Our target was a DUF3006 domain-containing protein from Thermocladium, possibly just one domain of it. The site in question combined strands, helices and loops, with hydrophobic and charged side chains close together.

The target's sequence was: MDMDEEVPYKRLIELVNADPAYSMVEDGIRVEIIFNPPSRGEAMGVGEDEEERPVLRIVGERRGDVVVLREAWVEDAMGERRRMDLSELELWIQSLTNR

The binder began as this nanobody: QVQLQESGGGLVQAGGSLRLSCAASGSTLSNYAVGWYRQAPGKEREFVAGINSGGLTGYADSVKGRFTISRDNAKNTVYLQMNSLKPEDTAVYYCAVSESGGGLFGSGGSAFVDYWGQGTQVTVSS

The two are predicted to dock like this:
């Protein structure tokens, strides 16, 4: 599926500043949002030498006050990528747009 | 930490209805995206329905018009109303919560679920 979605640039900046699982790389109009959640660990001090969680990479283009999303990829610890359909981000996009 | 308890599964004839519940303790579900996934024998776990913190819902194409996800904030519970059930809906259904992900939909999003329920079996007989 090849749908373009938009998110407010300011909201992305707020997200990255508020949540260390997110980072953003900008190069010209190209924007890459990277979601790399920490490995799960339990509060009982159970350290997880657990497998790396995959990384979500969302590629978009800055158009003024918004970023137009173009692609999304899930990348495993071995560097293998698979395409994530932008329709799968619909609720995530809404959470950013709705404040 | 969030603890999820699912209920409402069972055996039902085709054309029937079930309502699944996902109750949480240890945190307030209304702050998170909550979803339902299902897994049939020999198949990958697939997204069914999700509701984000703002109340927007999303559905897999295979269940649109038949299933409805909703939230009752007073009971800290998310529901999946399943109508017009088909044998193809037979699966283990899992409640899922994402703290940082902001939404649970699609098979790709399952990698970012923070908490899963234990699952509840739904069996639809012909």
């Amino acid at each position: 599926m090849d749908m373009d979605e938009e998110v407010p640039y300011k909201r992305l900046i707020e997200l990255v500043n508020a949540d260390p699982a997110y980072s953003m790389v900008e190069d010209g109009i190209r924007v890459e949002i990277i979601f790399n959640p920490p490995s799960r660990g339990e509060a009982m001090g159970v350290g997880e030498d657990e497998e790396e969680r995959p990384v979500l990479r969302i590629v978009g283009e800055r158009r003024g006050d918004v970023v137009v999303l173009r692609e999304a990829w899930v990348e495993d610890a071995m560097g293998e990528r698979r395409r994530m359909d932008l329709s799968e981000l619909e609720l995530w996009i809404q959470s950013l747009t709705n404040r | 930490q969030v603890q999820l308890q699912e209920s409402g599964g069972g055996l039902v004839q085709a054309g029937g209805s079930l309502r699944l519940s996902c109750a949480a303790s240890g945190s307030t579900l209304s702050n998170y995206a909550v979803g339902w996934y299902r897994q049939a024998p020999g198949k990958e776990r697939e997204f069914v329905a999700g509701i984000n913190s703002g109340g927007l819902t999303g559905y897999a194409d295979s269940v649109k018009g038949r299933f409805t996800i909703s939230r009752d904030n007073a009971k800290n519970t998310v529901y999946l109303q399943m109508n017009s059930l088909k044998p193809e809906d037979t699966a283990v259904y899992y409640c899922a919560v994402s703290e940082s992900g902001g939404g649970l939909f699609g098979s790709g999003g399952s990698a970012f679920v923070d908490y899963w329920g234990q699952g509840t079996q739904v069996t639809v007989s012909s």

Every structure and every verdict on binding here came from prediction, not measurement. Numbering runs sequentially along each chain, rather than by an antibody scheme. Replaced residues always belonged to the binder, and the residues they touched to the target.

The first variant changed Gly58 to Arg in CDR2, where glycine had only grazed the target's Leu91. Predicted affinity was far higher, and this became the incumbent, the design to build on. Arginine lay against Glu90 and Leu91, so its long, positively charged side chain probably suited that mix of acid and hydrocarbon.

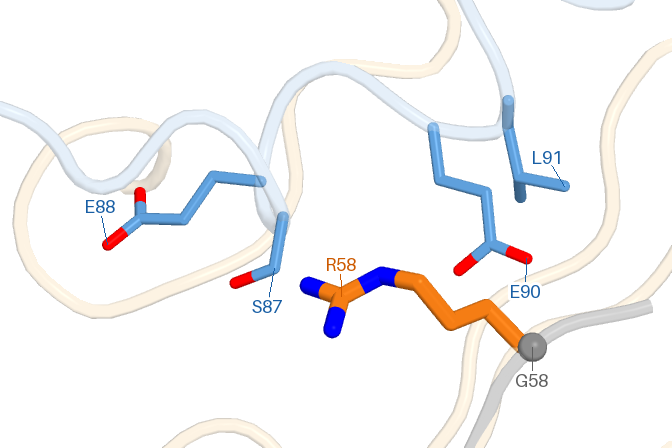
Gly58 to Arg, with the old residue gray, the new one orange, and target Ser87, Glu88, Glu90 and Leu91 blue. The close-ups each come from a single predicted structure, whose polar contacts are dashed; only those that persist from model to model count as bonds in the text.

Next came Asn52 to Val in CDR2, with Gly108 to Tyr and Phe112 to Met in CDR3. Asn52 had rested on the target's Leu91, Gly108's backbone had hydrogen-bonded to Glu88, and Phe112 had nestled among Phe35, Pro37, Pro54, Val55, Leu56 and Val74. The variant came out far behind in the prediction. It could not be placed reliably; losing the well-surrounded aromatic ring was one possible cause.

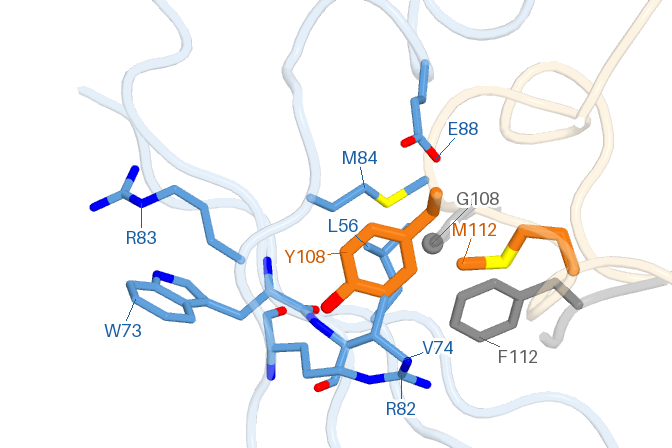
Phe112 to Met and Gly108 to Tyr, superimposed on the incumbent's pose near target Leu56, Val74, Met84 and Glu88.

Val113 to Leu altered a residue that had only brushed the target's Arg53. It was predicted to impair binding. Leucine made just a glancing contact with Arg40, while the binder's neighboring Asp114 lost its salt bridge to that arginine, which may have been the cost.

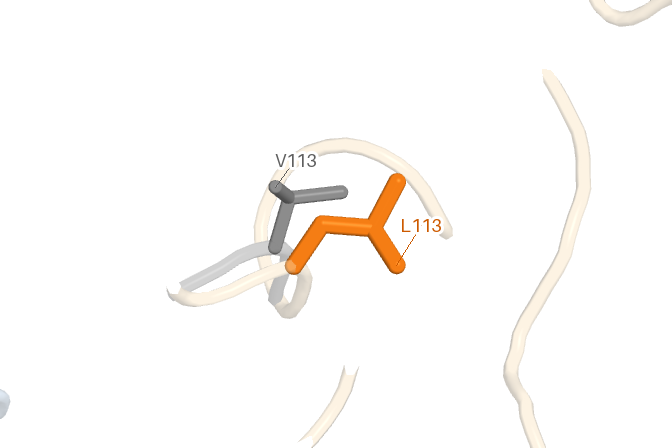
Val113 to Leu, with no target residue near enough to draw.

Another variant paired Asn52 to Tyr with Phe105 to Trp. Both old residues had leaned on the target's Leu91, and Phe105 had shared a backbone-to-backbone hydrogen bond with Glu88. The predicted effect was strongly negative. No dependable arrangement emerged, perhaps because larger rings lacked room around Leu91.

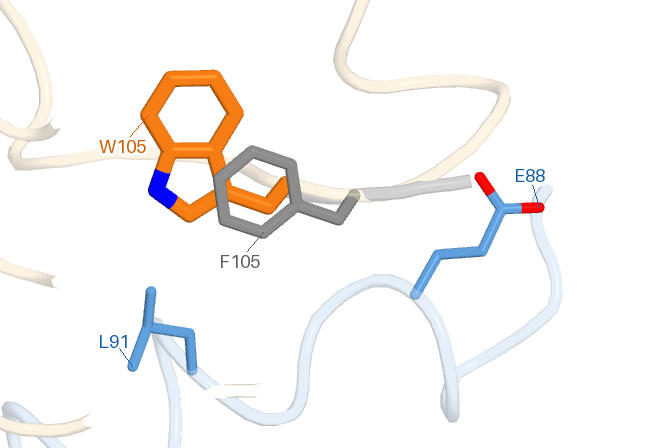
Phe105 to Trp beside target Glu88 and Leu91.

Leu104 to Arg was then tried with Val113 to Trp. Leu104 had sat among the target's Phe35, Leu56, Met84 and Trp92, while Val113 had skimmed Arg53. Predicted affinity was far lower. The complex was uncertain, but putting a charge into such oily surroundings was a plausible cause, as was the added bulk at 113.

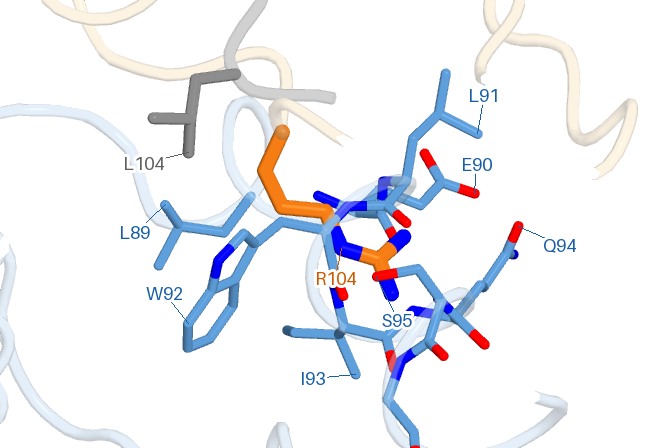
Leu104 to Arg, overlaid on the incumbent's pose near target Leu89, Leu91 and Trp92.

The following variant combined Leu104 to Ile with Asp114 to Tyr. Leu104 had occupied that same hydrophobic patch, and Asp114 had formed salt bridges with the target's Arg40 and Arg53. The pair was predicted to improve binding, and both entered the incumbent. Isoleucine settled against Met84, Leu89 and Trp92, and tyrosine against Arg40 and Met44, while the binder's Ser100 gained a hydrogen bond to target Tyr22. Better nonpolar fit may have outweighed the lost salt bridges, though neither replacement could take the credit alone.

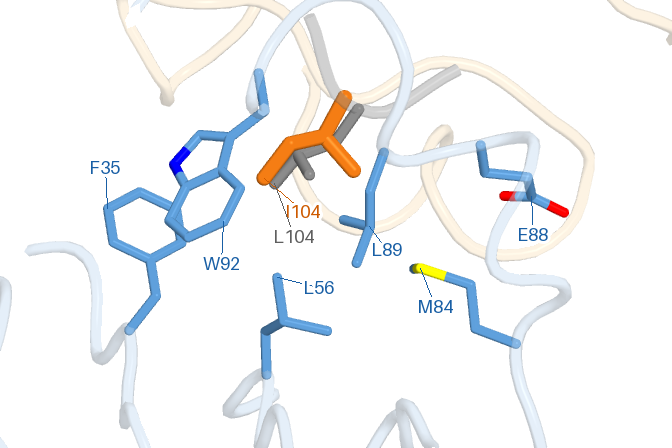
Leu104 to Ile among target Phe35, Leu56, Met84, Leu89 and Trp92.

Then came Gly103 to Phe and Phe112 to Tyr. Gly103 had bonded backbone to backbone with the target's Trp92, and Phe112 had filled the pocket around Phe35, Leu56 and Val74. This variant fell far behind in the prediction. Phe103 now took up Phe35 and Leu56, while Tyr112 kept only Pro37 and Pro54, hydrogen-bonding to the latter's backbone. The rings may have competed for the pocket, or the hydroxyl may have resisted burial.

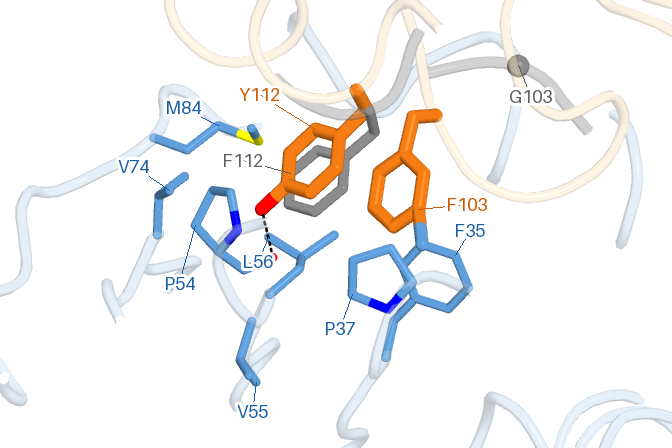
Phe112 to Tyr and Gly103 to Phe, with target Phe35, Pro37, Pro54, Leu56 and Val74.

Gly50 to Ser accompanied Tyr114 to Trp. Gly50 had scarcely reached the target's Leu91, whereas Tyr114 had lain against Arg40 and Met44. The combination was expected to hurt. Serine added no real contact, and tryptophan made a backbone hydrogen bond to Arg40 without tyrosine's packing, suggesting that the larger ring fitted less well.

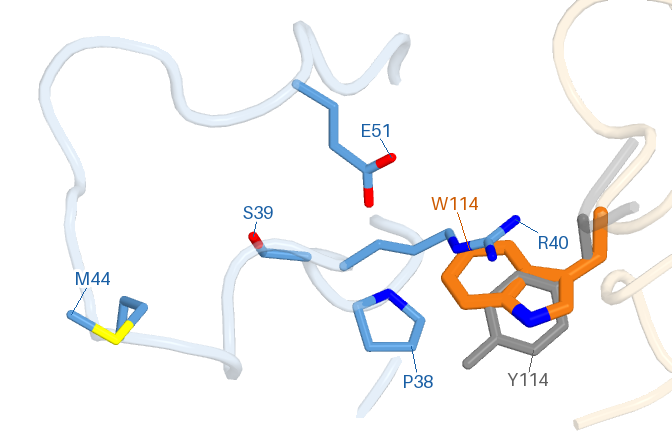
Tyr114 to Trp near target Pro38, Arg40 and Met44.

Ser107 to Lys changed a residue whose backbone had hydrogen-bonded to the target's Glu88. Predicted affinity was essentially unchanged, and the incumbent stayed. Lysine kept the same bond, which presumably depended little on the side chain.

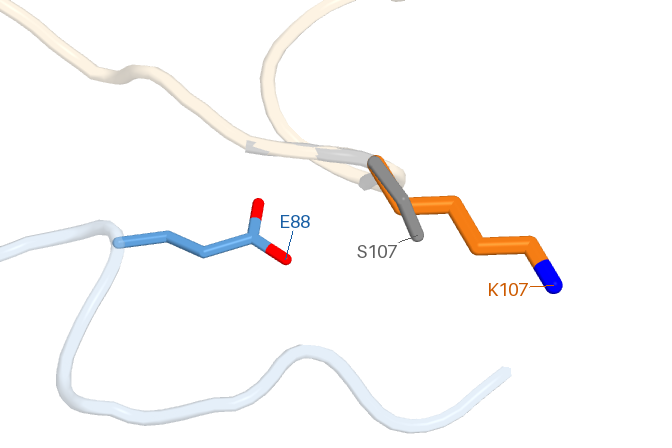
Ser107 to Lys beside target Glu88.

Gly102 to Gln put a side chain where glycine had lightly touched the target's Leu91, Trp92 and Ser95. It came out about level in the prediction and was not kept. Glutamine met Trp92 and Ser95 and hydrogen-bonded to Tyr22, but the binder's Ser100 lost its own bond to that tyrosine, so gain and loss may have canceled.

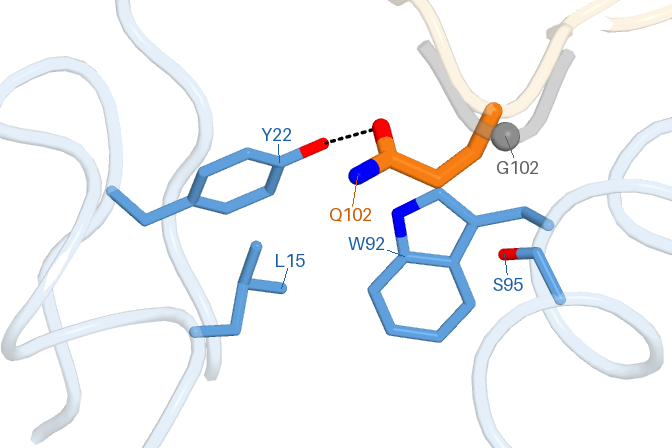
Gln replacing Gly102, with target Leu15, Tyr22, Trp92 and Ser95.

The next variant changed the binder's Leu56 to Ile, Ser107 to Lys and Gly108 to Leu. The leucine had contacted the target's Gln94, and the other two had bonded to Glu88 through their backbones. It came out ahead in the prediction and became the incumbent. Both bonds survived, Ile56 added contact with Leu91, and Leu108 reached Val74, Arg82 and Met84. Lys107 sat near the like charge of target Arg82 and had been neutral alone, so the added packing at 56, 108 or both was the likelier explanation.

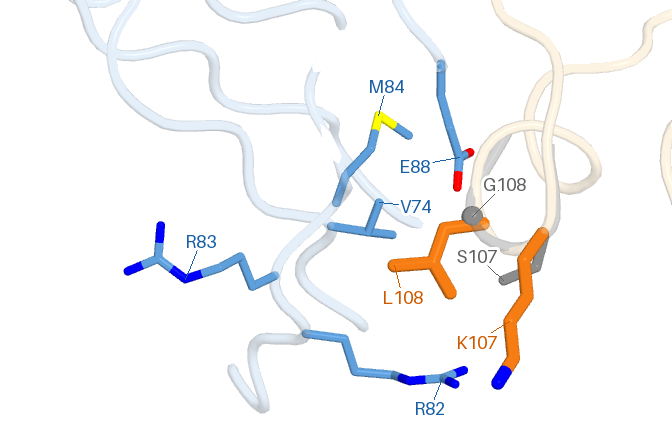
Gly108 to Leu and Ser107 to Lys, with target Val74, Arg82, Met84 and Glu88.

Arg58 to Gly, Gly102 to Leu and Ile104 to Leu followed together. By now Arg58 had a salt bridge to the target's Glu90 and a hydrogen bond to Ser87's backbone. Gly102 had hovered near Trp92, and Ile104 had touched Met84, Leu89 and Trp92. The predicted effect was negative. Leu102 gained packing against Leu15, Trp92, Ser95 and Leu96, but the arginine's bonds vanished, as did the backbone bonds of binder Gly103 and Phe105. The new hydrophobic contact apparently could not repay those losses.

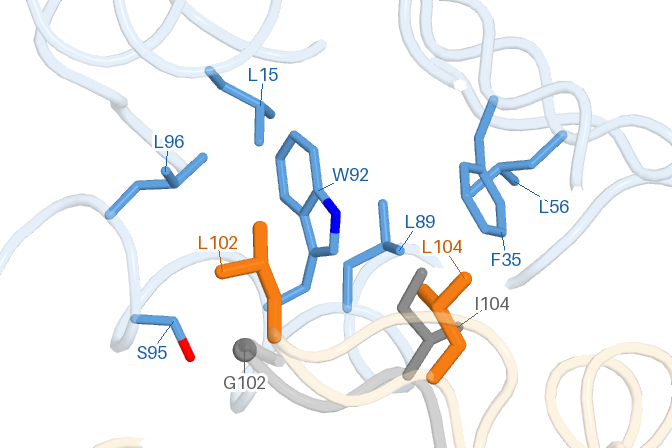
Ile104 to Leu and Gly102 to Leu among target Leu15, Phe35, Leu56, Trp92 and Leu96.

Another combination was Thr57 to Leu, Arg58 to Leu and Val113 to Gln. Thr57 had grazed the target's Leu91, Arg58 had engaged Ser87, Glu90 and Leu91, and Val113's backbone had bonded to Arg40. It was predicted to impair binding severely. The binder's position was unresolved, although leucine could not have supplied arginine's salt bridge, a likely contributor.

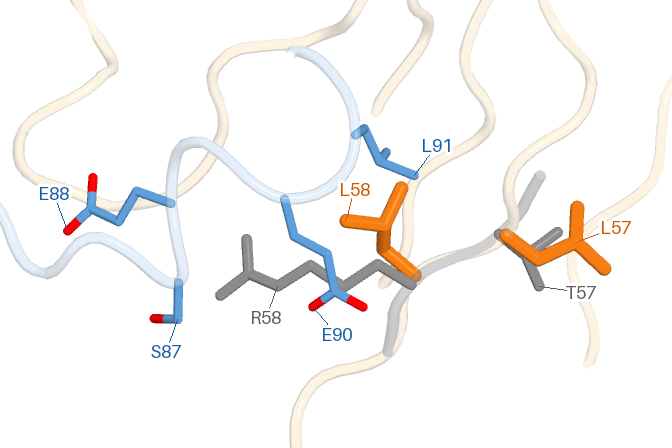
Arg58 to Leu and Thr57 to Leu, superimposed on the incumbent's pose beside target Ser87, Glu90 and Leu91.

Ile56 to Met came with Glu99 to Tyr and Ala111 to Ser. Ile56 had rested on the target's Leu91 and Gln94, Glu99 on Phe35, and Ala111's backbone had bonded to Arg53. Predicted affinity was much lower. The binder shifted, with Met56 moving to target Ser95 and Arg99, and Tyr99 spreading over Asp19, Ala21, Phe35, Pro37 and Pro38. Ser111 lacked the bond to Arg53, and binder Arg58 let go of Ser87 and Glu90. The new contacts seemed to come at the expense of established ones.

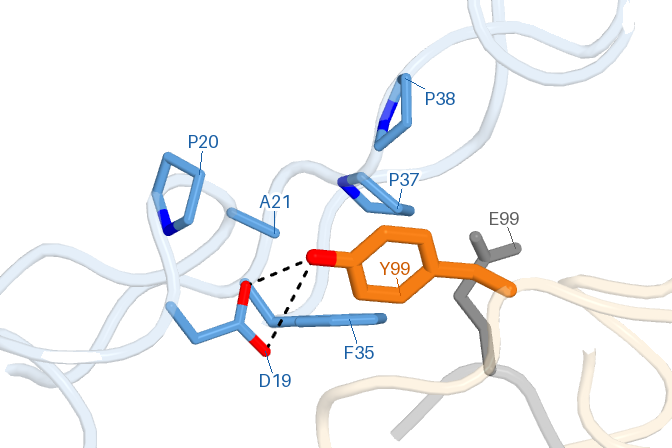
Glu99 to Tyr near target Asp19, Ala21, Phe35, Pro37 and Pro38.

Gly109 to Phe replaced another residue whose backbone had bonded to the target's Glu88. The predicted effect was large and negative. There was no trustworthy complex to inspect, but the loop may have needed glycine's small size or flexibility here.

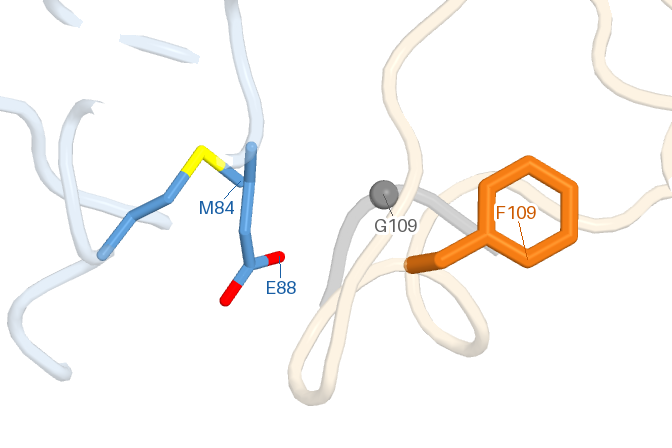
Gly109 to Phe beside target Met84 and Glu88.

Asn52 to Tyr was then tried alone, where asparagine had lightly touched the target's Leu91, Gln94 and Ser95. It was expected to hurt greatly. The binder found no convincing placement, possibly through crowding. This replacement might therefore have sufficed to sink its earlier pairing with Phe105 to Trp, leaving tryptophan's own effect unknown.

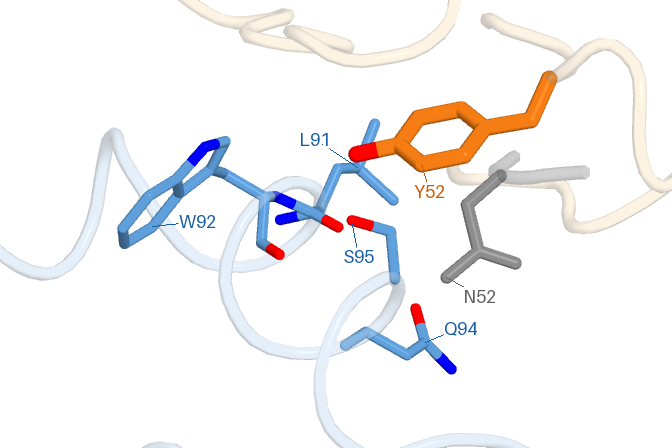
Asn52 to Tyr near target Leu91, Trp92, Gln94 and Ser95.

A further variant joined Ile104 to Leu, Leu108 to Arg and Phe112 to Asp. Ile104 had contacted the target's Met84, Leu89 and Trp92, Leu108 had covered Val74, Arg82 and Met84, and Phe112 had filled its hydrophobic pocket. It came out far behind in the prediction. Its contacts could not be trusted, but burying an aspartate and placing arginine beside Arg82 were both plausible penalties.

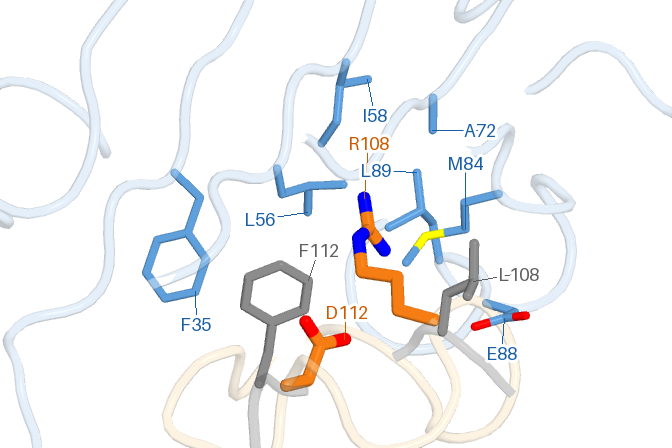
Leu108 to Arg and Phe112 to Asp, overlaid on the incumbent's pose near target Phe35, Leu56, Met84 and Glu88.

Thr57 to Leu was also tried by itself, at the fringe of the target's Leu91. Predicted affinity was lower. Leucine likewise hardly reached Leu91, so the contacts did not explain the decline. The drop was smaller than when positions 58 and 113 changed too, suggesting that those replacements had added harm.

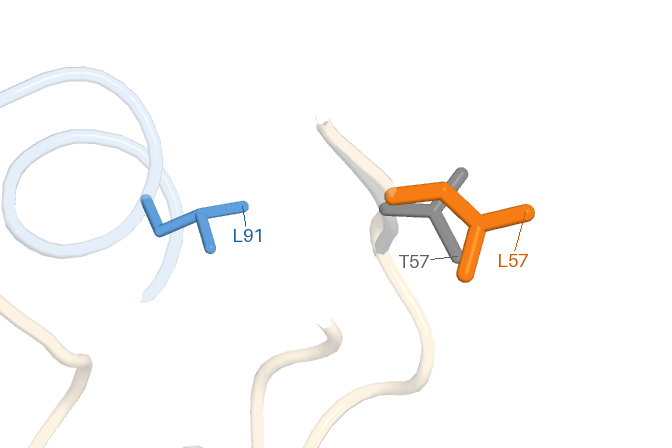
Thr57 to Leu beside target Leu91.

The best design overall, far ahead of the start in the prediction and with a confidently modelled interface, carried Leu56 to Ile, Gly58 to Arg, Leu104 to Ile, Ser107 to Lys, Gly108 to Leu and Asp114 to Tyr.

Its sequence was: QVQLQESGGGLVQAGGSLRLSCAASGSTLSNYAVGWYRQAPGKEREFVAGINSGGITRYADSVKGRFTISRDNAKNTVYLQMNSLKPEDTAVYYCAVSESGGGIFGKLGSAFVYYWGQGTQVTVSS

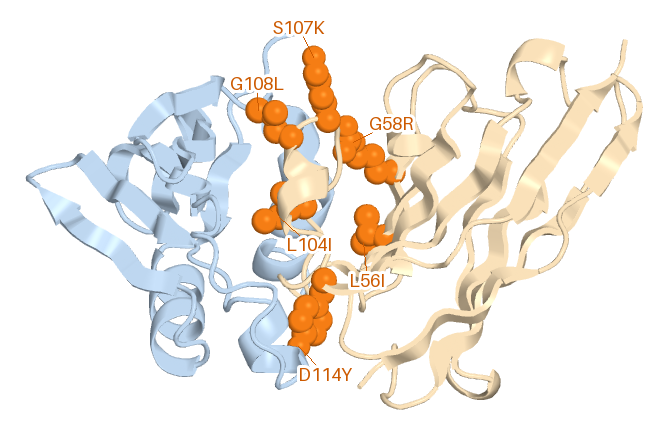
The whole final complex, with the target pale blue, the binder pale orange and the side chains that differ from the start as orange spheres.

So what did this target want? The predictions favored a CDR3 that covered its hydrophobic surface, with phenylalanine at 112 in the pocket around target Phe35, Leu56 and Val74, and aliphatic residues at 104 and 108 near target Met84. In CDR2 they favored arginine at 58 against target Glu90, the only gain traced to a single replacement. The binder's Ile56 and Tyr114, like its Ile104 and Leu108, were favored only as parts of combinations.

They also favored keeping the backbone hydrogen bonds from binder Gly103 to target Trp92, from positions 105 and 107 through 109 to target Glu88, and from 111, 113 and 114 to target Arg53 or Arg40. Binder positions 102 and 107 tolerated longer polar side chains. The predictions argued against bulky rings at 52 and 109, against leucine at 57 and 113 and, less directly, against giving up Phe112 or bringing charge into the hydrophobic patch.